# Minibinder mutations against a bacterial PpiC-type peptidyl-prolyl cis-trans isomerase

Target isomerase: MSLGTEEYRIGEIFLAATEENKPQVFANAEKIVEQLKQGGSFVAYARQYSEASTAAVGGDLGWIRLAQLPTELATTAASMGPGQLAGPVEIRGGFSILYLIDKREGHHHHHH

Starting binder: MSEEYYTSEELIEAIEEAIEEIENNIEDIEEPLTERELFELEIFLDMLERKVENGDYEVEIIDDIIKAIVPFGPNKQGRRIIRRKLREIIRMLR

Co-folded model of the target and the binder:
Amino acid sequence: MSLGTEEYRIGEIFLAATEENKPQVFANAEKIVEQLKQGGSFVAYARQYSEASTAAVGGDLGWIRLAQLPTELATTAASMGPGQLAGPVEIRGGFSILYLIDKREGHHHHHH
Amino acid sequence: MSEEYYTSEELIEAIEEAIEEIENNIEDIEEPLTERELFELEIFLDMLERKVENGDYEVEIIDDIIKAIVPFGPNKQGRRIIRRKLREIIRMLR
């Protein structure tokens, strides 16, 4: 059990959706997930398809705590291991595809 | 590949330039940022703050983060958030 704050390094691809086009955007997100599972580069797909401003950095959110994420993404990330892909996850405003790049404990004082 | 790093003074200058760029913006969008936009802005500001906390001043990475922050500057709410946080980060460097 971690005694400090766990940190997650997460990649995200975000596709915006309205209530009217949600089914189509979900289908598009599923196609992206399928291509990523077949070996596509997450960074390349984020730059090409993500509608979040983080597309500019390949979808990389950096090292974050789960509390910084929308609830749906935090719940999903908490169940992931490094190298895993998850999604599409419905959130406010659209769908996200997550990739867990790495995970670390918030305390590194084990070597004092 | 060769990595270039800012000194603290150079990083302060880079952040001051970002503040100047958002303050010189002629747009003044009054509509609040969406929840998604706020999330994205806060992610980038947190990235920058953590780089400063950790002494990790790699130029390419810092510049990429700053480039992602500046486009929120036309929004009145975004500009206010950016100005406040960047000034806080400058204080950490001085």

All structures and binding effects here are computed predictions, not measurements.

## Phe39 to Tyr, Glu40 to Gln, Met47 to Tyr

When these binder mutations are modeled, the complex is greatly destabilized. In the parent sequence, binder Phe39 rests on target Gln68, Leu69 and Pro70, Glu40 hydrogen-bonds to target Ser53, and Met47 meets target Leu61. The tyrosines may crowd these sites, but no reliable pose emerges.

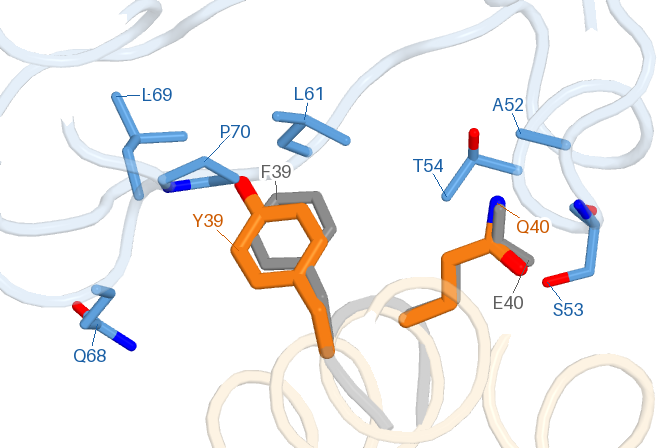
Phe39 to Tyr and Glu40 to Gln on the parent pose, with old side chains gray, new ones orange, and target residues including Ser53 and Leu69 blue. These views use one predicted model apiece and draw its polar contacts as dashes; the description keeps to bonds found in a majority of the models.

## Asp46 to Asn, Met47 to Ala

Carrying this pair, the modeled complex appears less stable than the parent's. Binder Asp46 originally hydrogen-bonds to target Gln68. Asparagine could still do so, whereas alanine probably covers less of target Leu61, though the new geometry is uncertain.

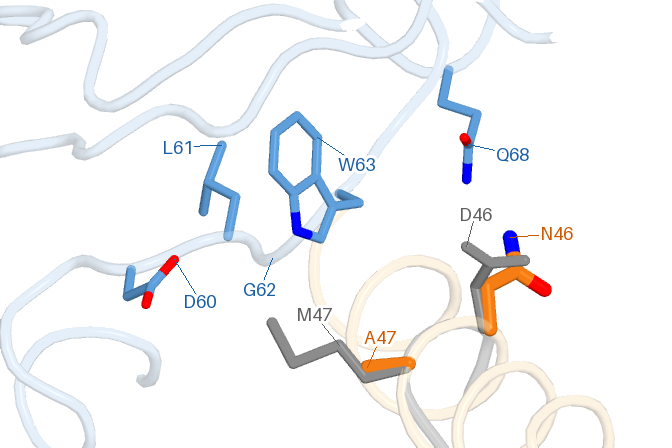
Asp46 to Asn and Met47 to Ala on the parent pose, near target Leu61 and Gln68.

## Arg36 to Lys, Phe44 to Leu, Arg50 to Ile

This design is expected to bind far more weakly than the parent sequence. There, binder Arg36 and Arg50 form salt bridges with target Glu12 and Glu7, respectively, while Phe44 covers target Ser53, Thr54 and Val57. Without a dependable pose, the cause remains unclear.

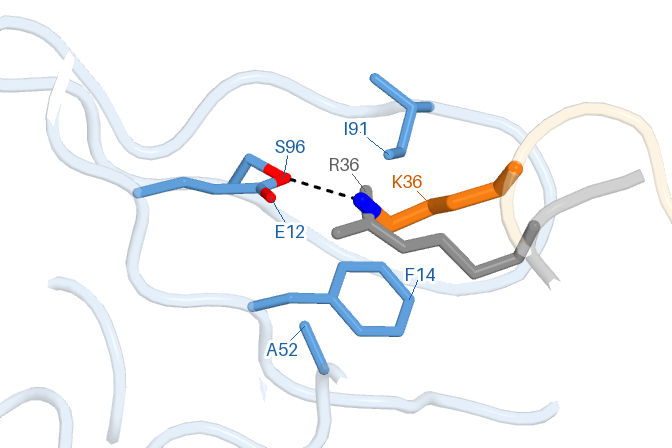
Arg36 to Lys near target Glu12 and Phe14.

## Glu35 to Asp, Glu40 to Ala, Ile43 to Met

Relative to the parent sequence, these mutations sharply weaken the predicted association. Binder Glu35 originally pairs with target Arg92, and Ile43 lies against target Leu61. The new placement is unresolved, but aspartate has less reach, and alanine cannot make side-chain hydrogen bonds to target Ser53.

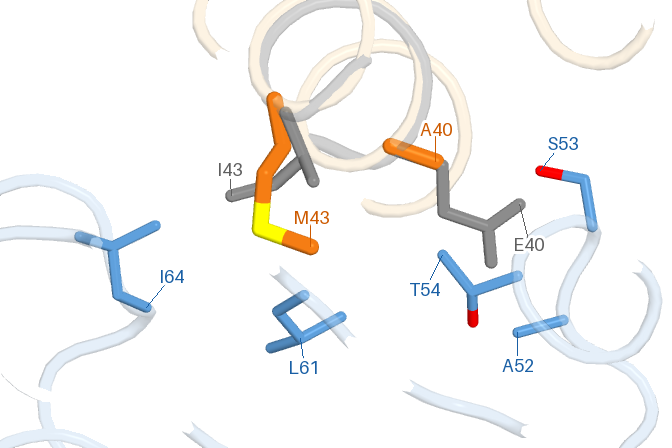
Glu40 to Ala and Ile43 to Met on the parent pose, near target Ser53 and Leu61.

## Glu35 to Asp, Phe39 to Thr

These mutations greatly lower the binder's predicted affinity. Both shorten side chains, possibly straining the salt bridge to target Arg92 and uncovering the nonpolar target residues Leu69 and Pro70. The model is too uncertain to confirm either.

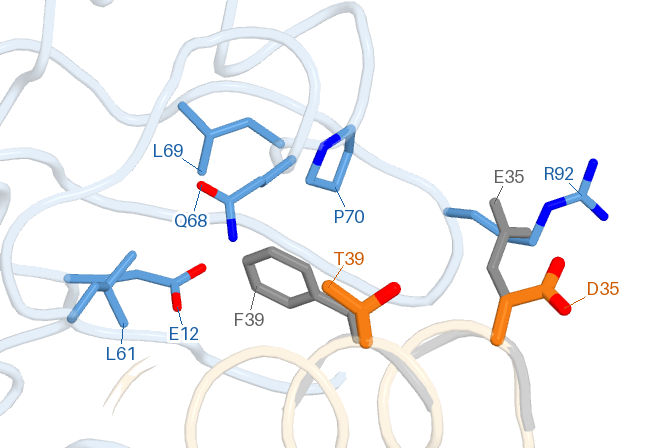
Glu35 to Asp and Phe39 to Thr on the parent pose, near target Pro70 and Arg92.

## Phe39 to Met, Glu40 to Pro, Met47 to Leu

Modeling this design strongly destabilizes the complex. No convincing pose results. Proline removes the side chain that bonds to target Ser53 and, lacking a backbone NH, may distort the binder's second helix, which carries all three positions.

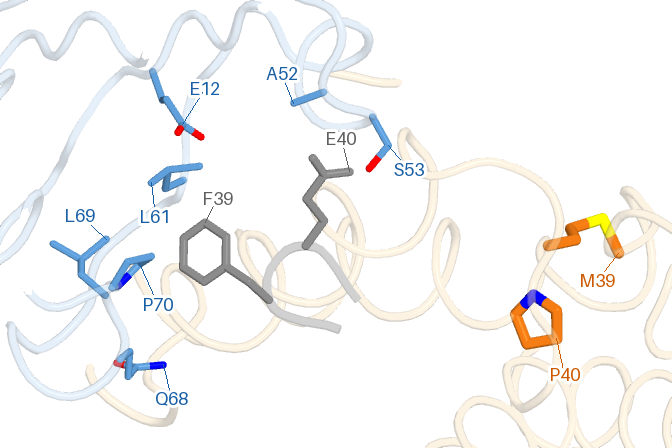
Phe39 to Met and Glu40 to Pro on the parent pose, near target Ser53 and Leu69.

## Phe39 to Arg, Arg50 to Met, Asp64 to Glu

With these mutations, the computed complex appears far less stable than the parent's. Binder Asp64, in the third helix, has no persistent target contact beforehand. A charged arginine may be a poor partner for target Leu69 and Pro70, although its placement is unknown.

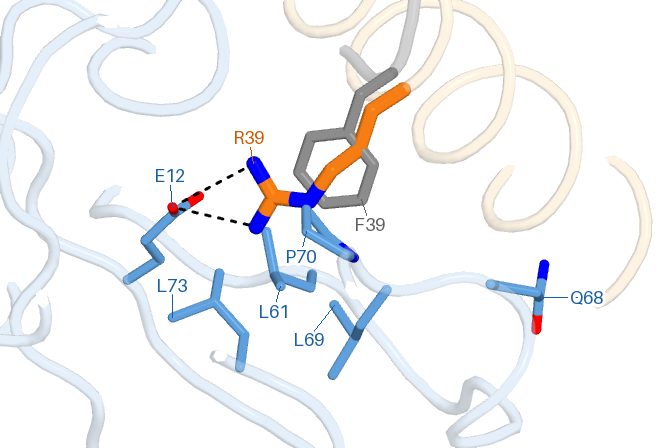
Phe39 to Arg near target Leu69 and Pro70.

## Ile43 to Val, Arg50 to Leu

This design is predicted to bind much more weakly than the parent sequence. Valine offers target Leu61 one less carbon to pack against, and leucine puts a nonpolar group near charged target Glu7 and Arg104. Either could matter, as the pose is unsettled.

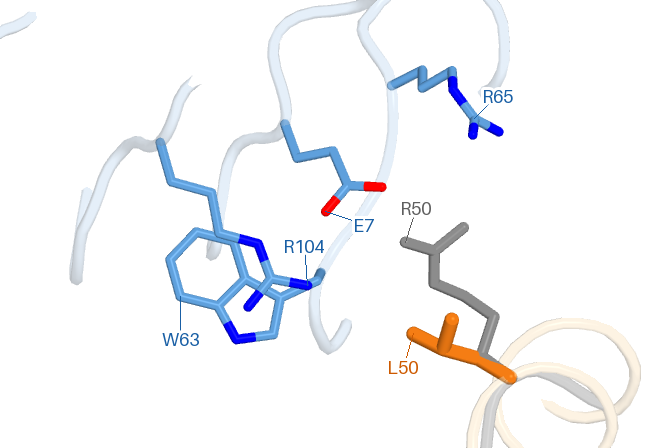
Arg50 to Leu on the parent pose, near target Glu7, Trp63 and Arg104.

## Met47 to Asn, Arg50 to Lys

Compared with the parent sequence, this pair weakens the modeled association. Lysine keeps the positive charge, while short, polar asparagine probably suits target Leu61 less well than methionine. No trustworthy structure supports a firmer explanation.

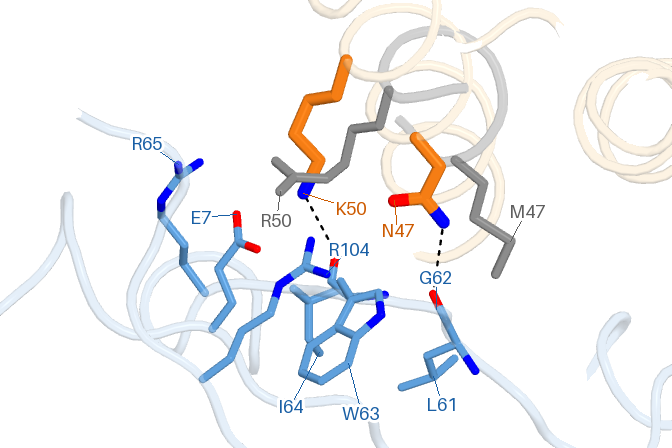
Met47 to Asn and Arg50 to Lys near target Glu7 and Leu61.

## Phe39 to Leu, Arg50 to Lys, Phe72 to His

The effect here is a steep fall in predicted affinity. Binder Phe72, in the third helix, only grazes target Ser53 beforehand. Losing the ring against target Leu69 and Pro70 may matter more, but the new contacts cannot be assigned.

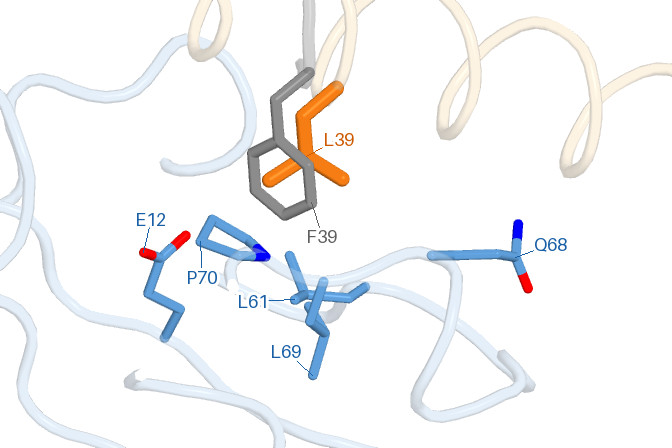
Phe39 to Leu near target Gln68, Leu69 and Pro70.

## Glu40 to Asn, Arg50 to Asn

When both asparagines are modeled, the complex is heavily destabilized. The shorter, neutral binder Asn40 may miss glutamate's hydrogen bonds to target Ser53, and Asn50 cannot form a salt bridge with target Glu7. The pose is uncertain, and this design cannot separate the two effects.

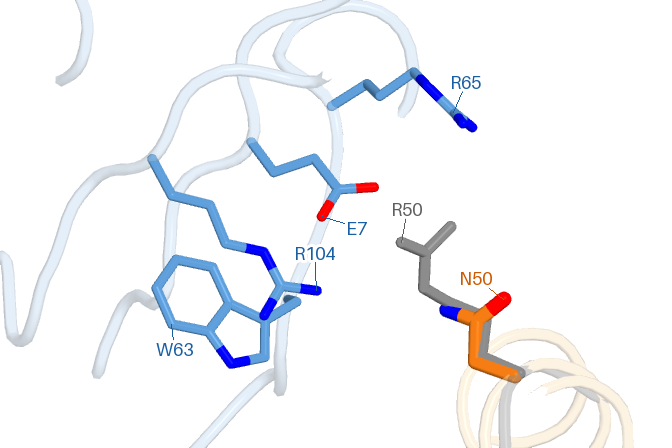
Arg50 to Asn on the parent pose, near target Glu7, Trp63 and Arg104.

## Phe44 to Leu, Asp46 to Asn, Arg50 to Asn

Carrying these mutations, the predicted complex appears far more stable than the parent's. Binder Leu44 keeps target Ser53 and Thr54 but leaves Val57. Binder Asn46 now only brushes target Gln68. Binder Asn50 lightly meets target Trp63, giving up both the bridge to target Glu7 and the like charge near target Arg104.

Elsewhere, binder Asp64 gains a salt bridge with target Arg47, and Phe72 settles against target Ser53. A smaller residue 44 and less repulsion may let the third helix engage, though no mutation can be credited alone. This design becomes the parent sequence.

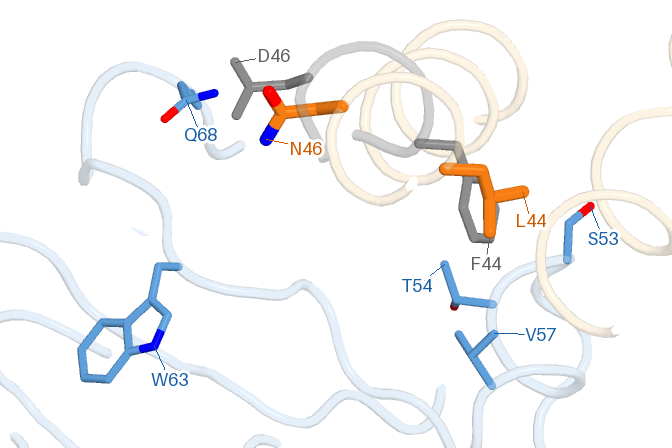
Phe44 to Leu and Asp46 to Asn near target Ser53, Thr54 and Gln68.

## Asn50 to Gln, Lys51 to Tyr

This design is expected to bind more strongly than the parent sequence. Binder Gln50, one methylene longer, packs against target Trp63 and hydrogen-bonds to its backbone. Binder Tyr51 just reaches target Arg9, where lysine has no lasting contact. The glutamine's contacts offer a plausible but unisolated explanation. Both mutations join the parent sequence.

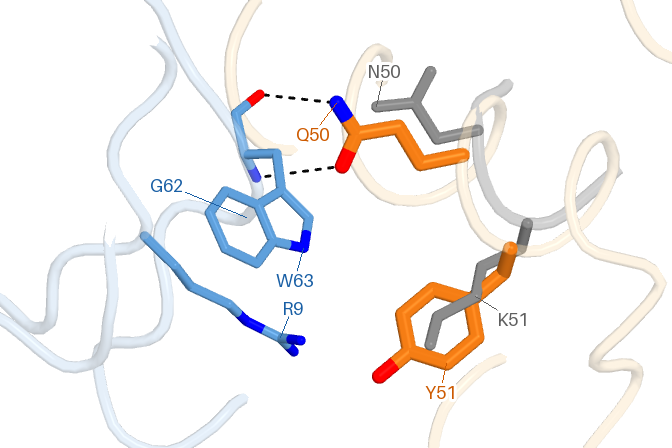
Asn50 to Gln and Lys51 to Tyr near target Arg9 and Trp63.

## Glu35 to Lys, Arg36 to Tyr

Relative to the parent sequence, this pair greatly weakens the computed association. The salt bridges to target Arg92 and Glu12 both disappear. Binder Tyr36 still lies against target Phe14, and Ile65 gains target Val57, suggesting that this packing cannot replace the matched charges.

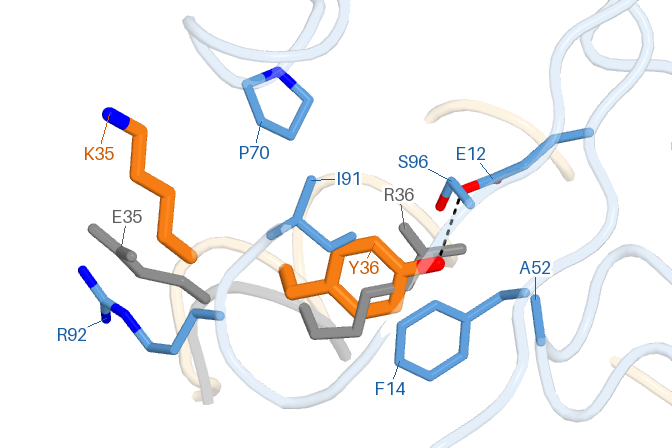
Glu35 to Lys and Arg36 to Tyr near target Glu12, Phe14 and Arg92.

## Ile43 to Tyr, Asn46 to Leu

Together these mutations lower predicted affinity. Binder Tyr43 keeps target Leu61, adds target Ile64 and Gln68, and hydrogen-bonds to the latter's backbone. Binder Phe39 also gains target Gln68, while binder position 46 stays peripheral. These added contacts do not explain the loss.

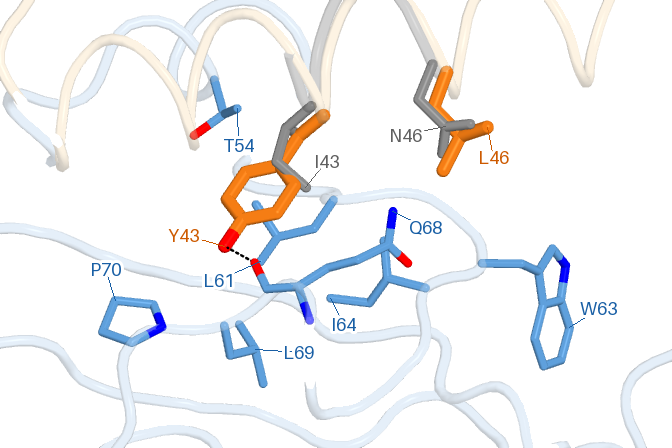
Ile43 to Tyr and Asn46 to Leu near target Leu61, Ile64 and Gln68.

## Arg36 to Gln, Leu44 to Lys, Asn46 to Gly

When this design is modeled, the complex is severely destabilized. The binder adopts a different pose: its Gln36 leaves target Glu12 and Phe14 for Arg47, Ala56 and Val57, its Lys44 bonds to the backbone of target Gly40, and its Gly46 skims target Gly83 and Tyr99. Losing a salt bridge, charging a packing position and loosening the helix with glycine could each contribute.

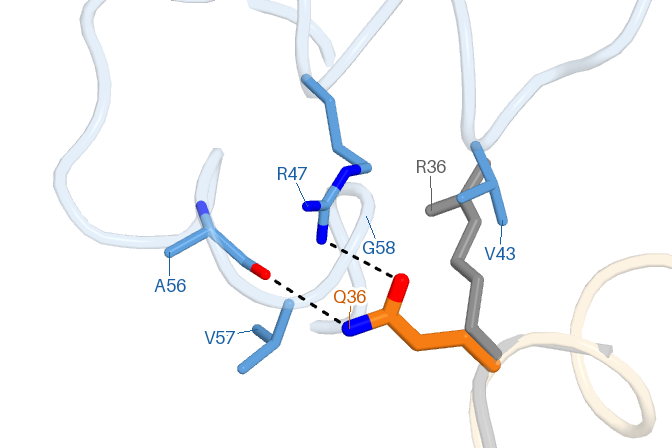
Arg36 to Gln near target Arg47, Ala56 and Val57, with the parent laid onto the new pose.

## Arg36 to Lys, Ile43 to Leu, Met47 to Trp

With these mutations, the modeled complex appears much less stable than the parent's. Binder Lys36 retains arginine's partners, and Leu43 adds target Thr54. Binder Trp47 bonds to the backbone of target Asp60 but loses target Leu61. Despite some new packing elsewhere, binder Phe39 leaves target Leu69 and Pro70, and binder Leu44 leaves target Thr54. The bulky indole may be shifting the helix.

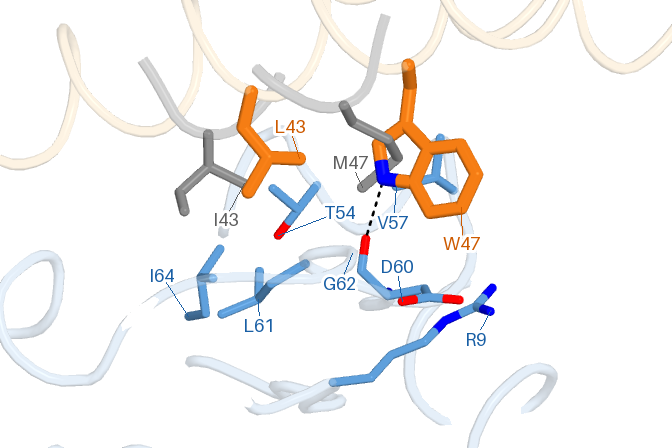
Ile43 to Leu and Met47 to Trp near target Thr54, Asp60 and Leu61.

## Phe44 to Leu, Asp46 to Asn, Arg50 to Gln, Lys51 to Tyr

The best design carries these four mutations and is predicted to bind far better than the start.

Final binder: MSEEYYTSEELIEAIEEAIEEIENNIEDIEEPLTERELFELEILLNMLEQYVENGDYEVEIIDDIIKAIVPFGPNKQGRRIIRRKLREIIRMLR

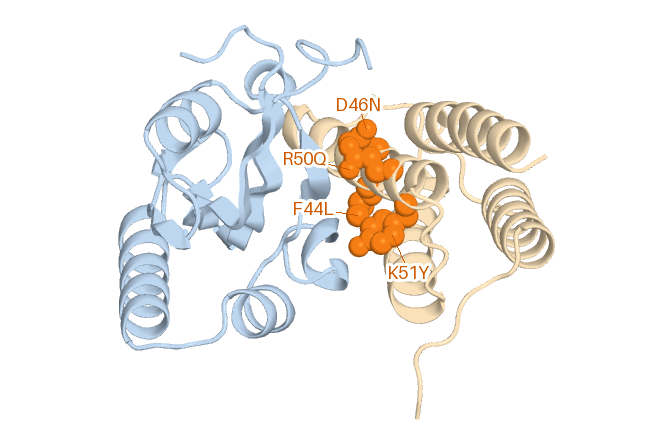
The final complex, with the target pale blue, the binder pale orange and mutated side chains as orange spheres.

The predictions favor an interface carried by the binder's second helix. Its Glu35 and Arg36 supply charges complementary to target Arg92 and Glu12, and its Glu40 hydrogen-bonds to target Ser53. Nonpolar binder residues fill the middle: Phe39 against target Leu69 and Pro70, Ile43 and Met47 against target Leu61, and Leu44 against target Ser53 and Thr54. A neutral glutamine at binder position 50 reaches target Trp63. From the third helix, Ile61, Asp64 and Phe72 engage target Val57, Arg47 and Ser53, respectively.

The predictions disfavor designs that lose the charge pairs at binder positions 35 and 36, replace Phe39 or Glu40, put lysine at 44, or reshape 43 and 47, even conservatively. Because every design combines mutations, these cautions are less certain for any single position.